The target is a DUF2288 domain-containing protein from a Porticoccaceae bacterium, or possibly one domain of it. The site spans helices, strands and loops, mixing hydrophobic and charged side chains.

Target sequence: MDDLRDHLNLETGKISWRELQKHYAAGNVMAVCKGADLIEIAIAFHEDKRSRVESWLSDKTLFEIDDQLALKLHETDAEHWAVVIPPFVLVQET

Starting nanobody, numbered sequentially along the chain: EVQLQASGGGLVQAGGSLRLSCAASRSGRIILVMGWYRQAPGKQRELVASIFLLSSTEYPDSVKGRFAISRDNAENTVYLQMNSLKPEDTAVYYCNTYDTRLKDFWGQGTQVTVSS

Co-folded model of the target and the binder:
């Protein structure tokens, strides 16, 4: 946990929607609501914490970006924090 | 609606190998878990192998060390390599996906028959 958390924090970067869009089009993006711990969720993806991931999906803390939201994010060129757990990209609006 | 198409089953001698594959149709949703279950006549369906994203696999003791699951997320395809097959592995094998809608989807199944 601790070494992985530190590594993922260092790997987290900023990406605009313009840059994120290709990953979204490939179907590899999941979004995290503001206020949630992006790195904790990334660790859960990596470490097979299925029940935690299901809980976050159920309460909408974690969600897929649908076409309506993608259009809005495109219009604003919204900036996100991004962390890669290949082939997936987890993102959170700044 | 996700459609799952499994293939690779058939008849094989004990000690032999088979490789199953299962492709999921594109749904626009990320698949969290892909897996294989099996059901022999008169028995309950049982887990054979599952894989969460790319990081973690699960096997029951009856197949551990003999079977290996893998997935190709770009093709939404899951594979089951079955080695050292035994007559008791004879069953219909079903692939399964569990996606971000928190829903399971099931394939039609493929018959695996292991003769002694």
């Amino acid at each position: 946990m601790d070494d992985l958390r530190d590594h993922l924090n260092l790997e987290t970067g900023k990406i605009s929607w313009r840059e994120l869009q290709k990953h979204y089009a490939a179907g590899n993006v999941m979004a995290v609501c503001k206020g949630a711990d992006l790195i904790e969720i990334a660790i859960a993806f990596h470490e097979d914490k299925r029940s935690r991931v299901e809980s976050w999906l159920s309460d909408k803390t974690l969600f897929e970006i649908d076409d309506q939201l993608a259009l809005k994010l495109h219009e604003t060129d919204a900036e996100h924090w991004a962390v890669v757990i290949p082939p997936f990209v987890l993102v959170q609006e700044t | 609606e996700v459609q799952l198409q499994a293939s690779g089953g058939g008849l094989v001698q004990a000690g032999g190998s088979l490789r199953l594959s299962c492709a999921a149709s594109r749904s626009g949703r990320i698949i969290l878990v892909m897996g294989w279950y099996r059901q022999a006549p008169g028995k309950q369906r049982e887990l054979v192998a599952s894989i969460f994203l790319l990081s973690s696999t699960e096997y029951p003791d009856s197949v551990k060390g003999r079977f290996a699951i893998s997935r190709d997320n770009a093709e939404n395809t899951v594979y089951l390599q079955m080695n050292s097959l035994k007559p008791e592995d004879t069953a219909v094998y079903y692939c399964n996906t569990y996606d971000t809608r928190l829903k399971d989807f099931w394939g039609q199944g493929t018959q695996v028959t292991v003769s002694s």

Every structure and binding effect here is predicted by computer, and none is measured in a laboratory. Each step makes replacements in the working design, the best so far. Residues belong to the binder unless marked as the target's.

Q: CDR1's Ile30 packs against target Asn28, Met30, Glu64 and Phe88, and CDR3's Leu102 against target Glu54, Leu57 and Ser58. How do Ile30 to Arg and Leu102 to Trp affect binding?

A: Very negatively, the prediction says. No reliable pose emerges. Burying a charge or adding a bulky ring could each be responsible.

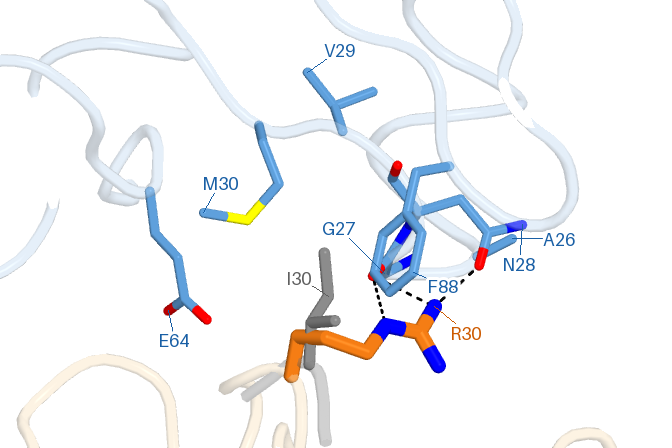
Ile30 to Arg near target Asn28, Met30 and Phe88, with the old side chain gray, the new one orange and target residues blue. Only one of the repeated predictions is pictured each time, with dashes for its possible hydrogen bonds; a bond that most other predictions lack is treated as absent in the text.

Q: In CDR2, Leu54 grazes target Pro86 and Pro87, and Ser55 hydrogen-bonds to the backbone of target His46. Is a variant with Leu54 to Ile and Ser55 to Arg preferable?

A: No, predicted binding is about the same, so the working design stays. Ile54 packs against target Ile85 and both prolines, while Arg55 loses the hydrogen bond. Gain and loss may cancel.

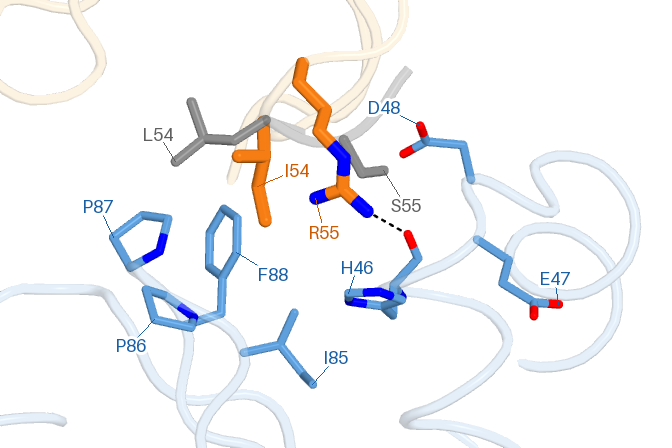
Leu54 to Ile and Ser55 to Arg beside target His46, Asp48 and Ile85 to Phe88.

Q: CDR1's Gly28 brushes target Glu64, and Ser55 bonds to target His46. Would skipping Gly28 to Thr with Ser55 to Gly mean missing a better binder?

A: Yes, predicted binding improves greatly, and both carry forward. Thr28 still only brushes the target, but Gly55's backbone bonds to target Asp48, and Leu54 gains target Phe88. Glycine's flexibility may let CDR2 settle closer, though neither replacement is tested alone.

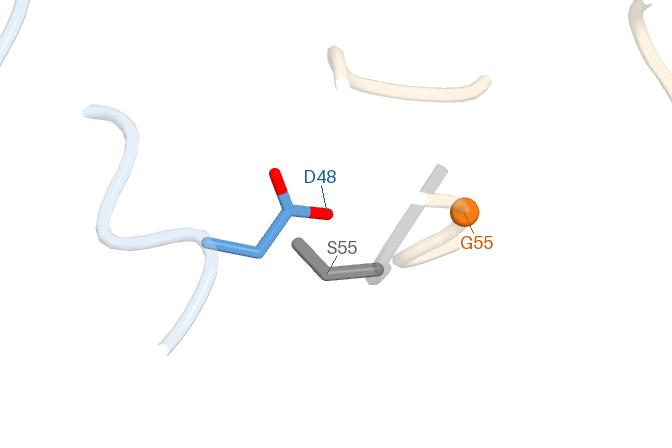
Ser55 to Gly beside target Asp48, with the old binder laid onto the new pose.

Q: Ile30 now touches target Met30, Glu64 and Phe88, with a backbone hydrogen bond to that glutamate. What is the impact of Ile30 to Met?

A: Positive, by prediction, and it is kept. The methionine gives up target Glu64 but packs against target Asn28, Val29, Met30, Phe45 and Phe88. Ser27 gains a backbone bond to target Gly27, and Thr28 meets target Tyr24. A longer, unbranched chain probably reaches deeper into this hydrophobic patch.

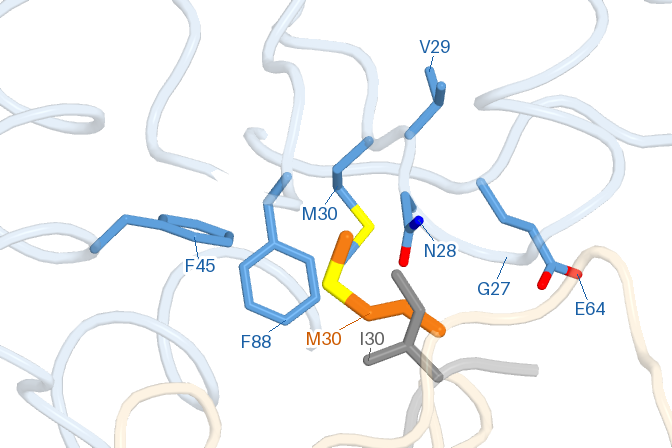
Ile30 to Met among target Asn28, Val29, Met30, Phe45 and Phe88.

Q: CDR2's Leu53 rests on target Phe45 and Phe88, and Gly55 bonds to target Asp48. Does the target prefer Leu53 to Phe with Gly55 to His?

A: No, the working design is predicted to bind far better. Phe53 adds target Ile85 and Pro87, but His55 makes no lasting contact, and Ser27 and Thr28 lose their partners. Extra bulk in CDR2 may shift the whole binder.

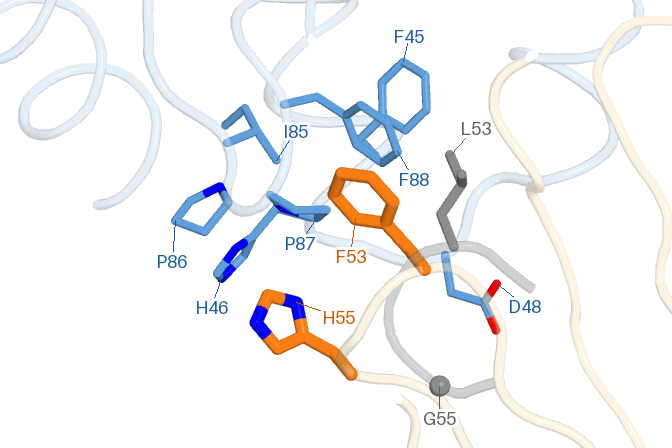
Leu53 to Phe and Gly55 to His near target Phe45, Asp48, Pro87 and Phe88.

Q: CDR2's Phe52 lies against target Asp48, Lys49, Arg50 and Val53. Would passing over Phe52 to Tyr forfeit an improvement?

A: No, predicted binding falls sharply. Tyrosine keeps only target Asp48 and Arg50, and Ser27 and Thr28 again lose their contacts. There may be no comfortable place for the hydroxyl.

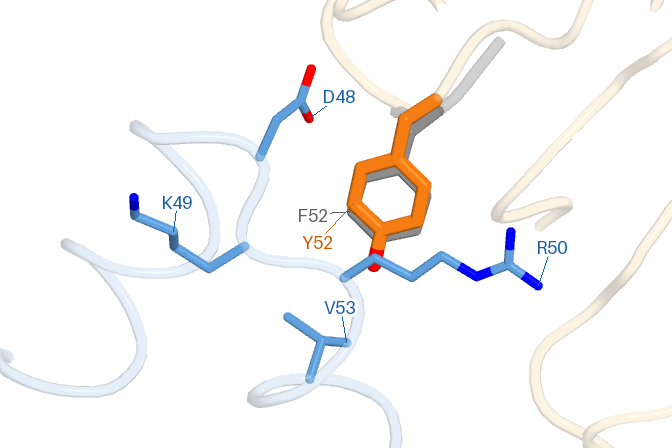
Phe52 to Tyr beside target Asp48, Lys49, Arg50 and Val53.

Q: CDR1's Arg29 forms a salt bridge with target Glu64, and CDR3's Tyr98 packs against and hydrogen-bonds to target Glu54. What do Arg29 to Ser and Tyr98 to Gln do?

A: They weaken predicted binding. Ser29 hydrogen-bonds to target Glu64, but Gln98 hardly reaches the surface, and contacts with target Phe45 and Leu57 lapse elsewhere. Losing either the ring or the salt bridge could explain it.

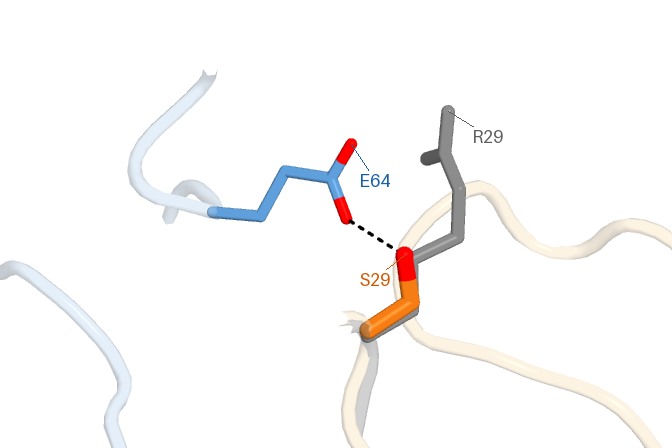
Arg29 to Ser beside target Glu64.

Q: CDR3's Thr100 touches target Met30 and Leu57 and, like Arg29, bonds to target Glu64. Is Arg29 to Ser with Thr100 to Ser preferable?

A: Yes, it is predicted to bind better and becomes the working design. Both serines and Arg101's backbone hydrogen-bond to target Glu64, although Tyr98 loses its bond to target Glu54. Small polar residues may fit more closely around Glu64. The salt bridge seems dispensable, casting suspicion on Gln98 in the previous step.

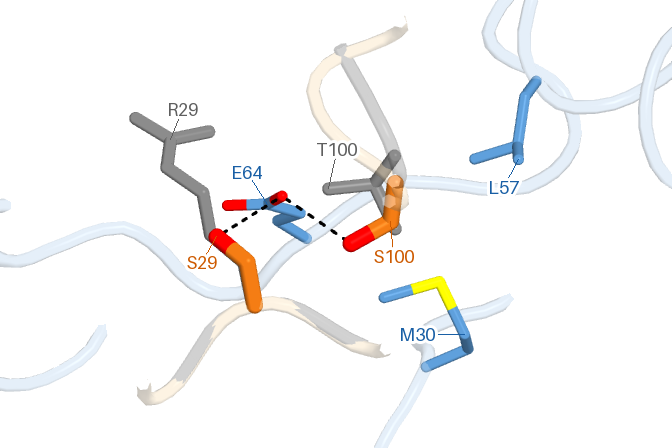
Thr100 to Ser and Arg29 to Ser near target Met30, Leu57 and Glu64.

Q: CDR1's Ser27 bonds to target Gly27, backbone to backbone. Would leaving out Ser27 to Ala cost us a better binder?

A: No, predicted binding declines steeply. Ala27 holds no steady contact, and Thr28 and Arg101 lose their links to target Tyr24 and Glu64. Alanine has the same backbone, so the serine may help shape the loop.

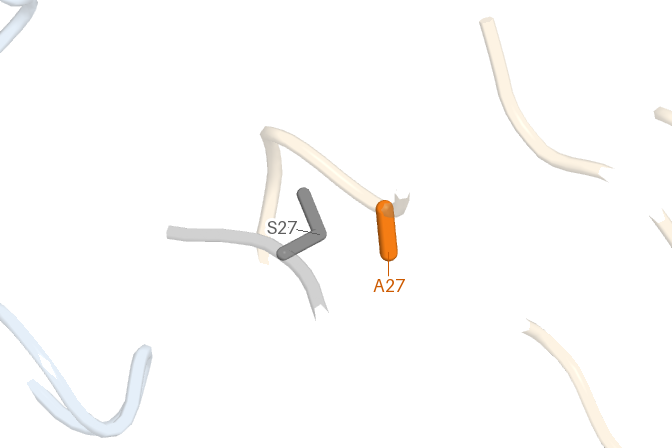
Ser27 to Ala, with no target residue close enough to be drawn.

Q: Gly55 bonds to target Asp48, while Ser100 sits against target Met30, Leu57 and Glu64. How do Gly55 to Val and Ser100 to Arg change binding?

A: Much for the worse, by prediction, with no dependable pose. Both enlarge small residues close to the target, so either could cause crowding.

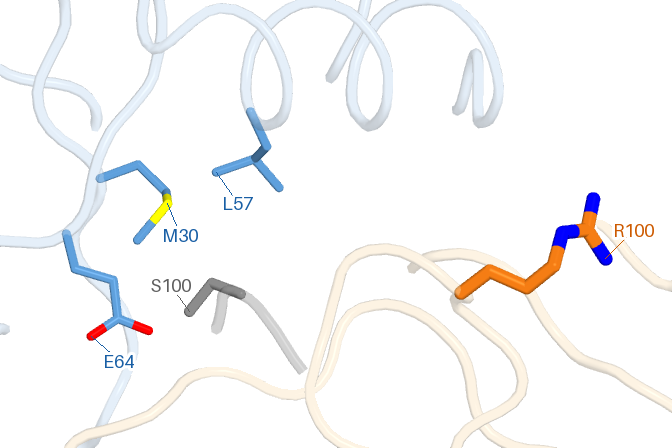
Ser100 to Arg near target Met30, Leu57 and Glu64, laid onto the earlier design's pose.

Q: Phe52 now covers target Asp48, Arg50 and Val53. Is Phe52 to Asp favored over the working design?

A: No, it is predicted to be far worse and finds no convincing pose. Aspartate might pair with target Arg50, but it removes the ring and brings like charge toward target Asp48. As tyrosine also fares poorly, a nonpolar ring seems important.

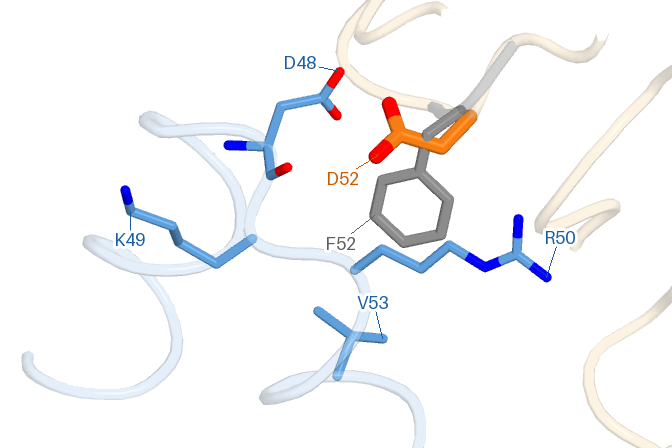
Phe52 to Asp near target Asp48, Arg50 and Val53, laid onto the earlier design's pose.

Q: CDR2's Ser56 hydrogen-bonds to target Asp48, as Ser100 does to target Glu64. Would omitting Ser56 to Ala with Ser100 to Ala mean missing a gain?

A: No, predicted binding declines. Both side-chain bonds vanish, as does Arg101's backbone bond, and new backbone bonds elsewhere apparently fail to compensate. At least one hydroxyl probably matters.

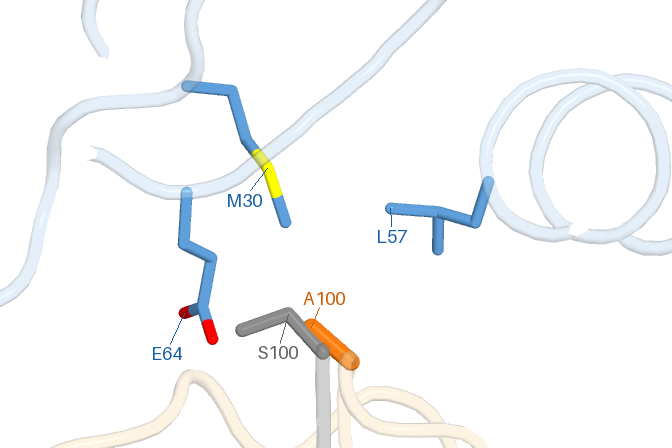
Ser100 to Ala beside target Met30, Leu57 and Glu64.

Q: The binder's Met30 contacts target Asn28, Val29, Met30, Phe45 and Phe88. What is the effect of Met30 to Ile?

A: Strongly negative, by prediction. Isoleucine keeps all those partners except target Phe45, supporting the idea that methionine's reach matters.

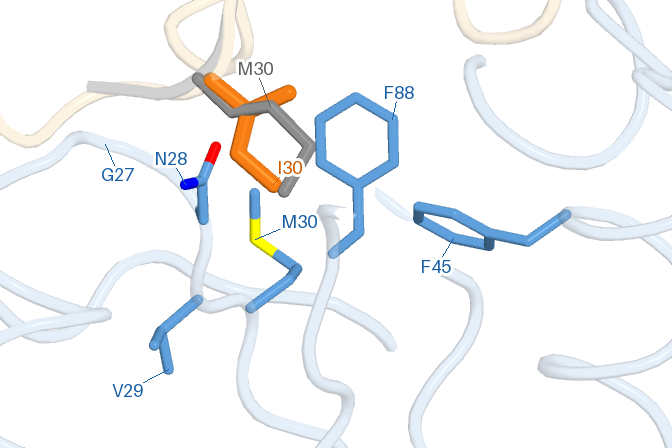
Met30 to Ile among target Val29, Met30, Phe45 and Phe88.

Q: CDR1's Val33 leans on target Arg50, and Ser100 bonds to target Glu64. Is Val33 to Arg with Ser100 to Val preferable?

A: No, predicted binding is much weaker. Arg33 gains a salt bridge to target Glu54 but sits near the positive target Arg50. Val100 loses the hydrogen bond, and CDR1 sheds contacts. Repulsion, the missing hydroxyl or both may be responsible.

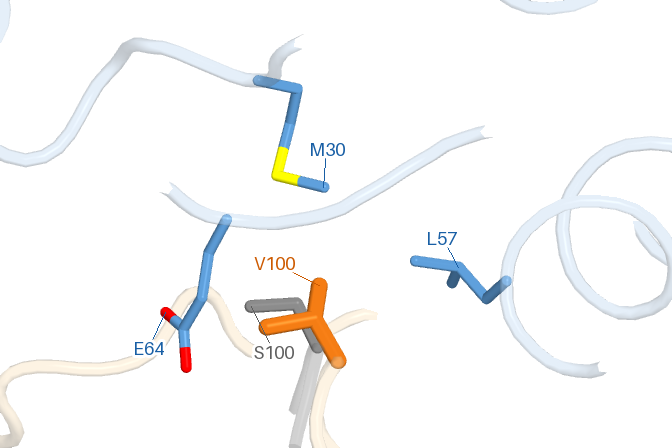
Ser100 to Val beside target Met30, Leu57 and Glu64.

Q: With the same starting contacts, would skipping Val33 to Ser with Ser100 to Thr mean missing a better binder?

A: No, predicted binding drops sharply. Ser33 scarcely meets target Arg50, and residues 27 to 29 lose contacts. Thr100 keeps serine's partners and appears in earlier working designs, so losing valine's packing is a plausible cause, though not isolated.

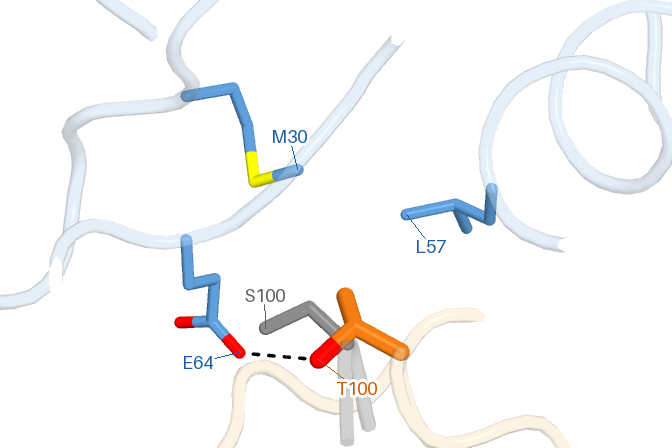
Ser100 to Thr beside target Met30, Leu57 and Glu64.

Q: CDR1's Leu32 packs against target Leu57. How does Leu32 to Arg affect binding?

A: Very negatively, the prediction says, and no trustworthy pose appears. A long, charged side chain probably cannot be accommodated on this hydrophobic surface.

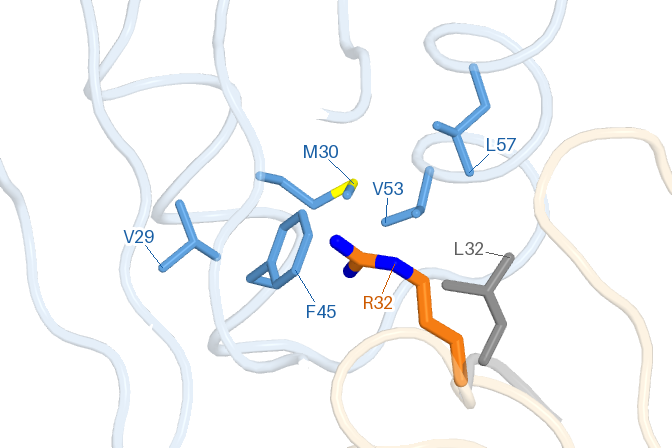
Leu32 to Arg near target Phe45, Val53 and Leu57, laid onto the earlier design's pose.

The best design overall carries Gly28 to Thr, Arg29 to Ser, Ile30 to Met, Ser55 to Gly and Thr100 to Ser. It is predicted to bind far better than the start, with a confidently modelled interface.

Final sequence: EVQLQASGGGLVQAGGSLRLSCAASRSTSMILVMGWYRQAPGKQRELVASIFLLGSTEYPDSVKGRFAISRDNAENTVYLQMNSLKPEDTAVYYCNTYDSRLKDFWGQGTQVTVSS

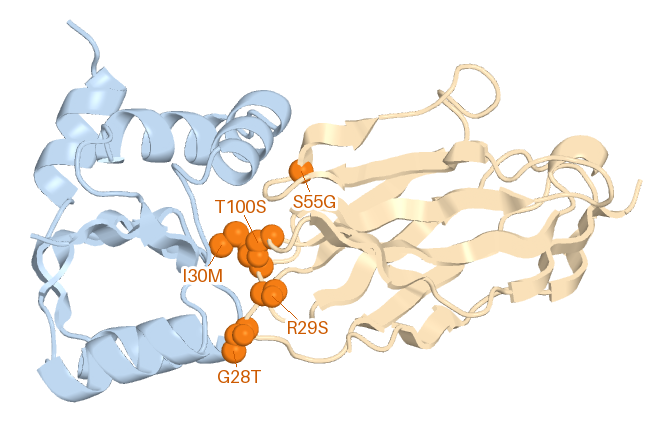
The final complex, target pale blue and binder pale orange, with side chains that differ from the start as orange spheres.

For this target, the predictions favor a hydrophobic center: methionine at 30 reaching target Phe45 and Phe88, leucine at 32 on target Leu57, and phenylalanine at 52 against target Arg50 and Val53. Around it they favor small residues that hydrogen-bond: Ser27 to target Gly27, Gly55 and Ser56 to target Asp48, and Ser29 and Ser100 to target Glu64. Val33, Leu53 and Tyr98 seem worth keeping, though they are only replaced in pairs with other positions. The predictions argue against charge in the hydrophobic center, a hydroxyl on the ring at 52, alanine at 27 and, less certainly, bulk at 55 or 100.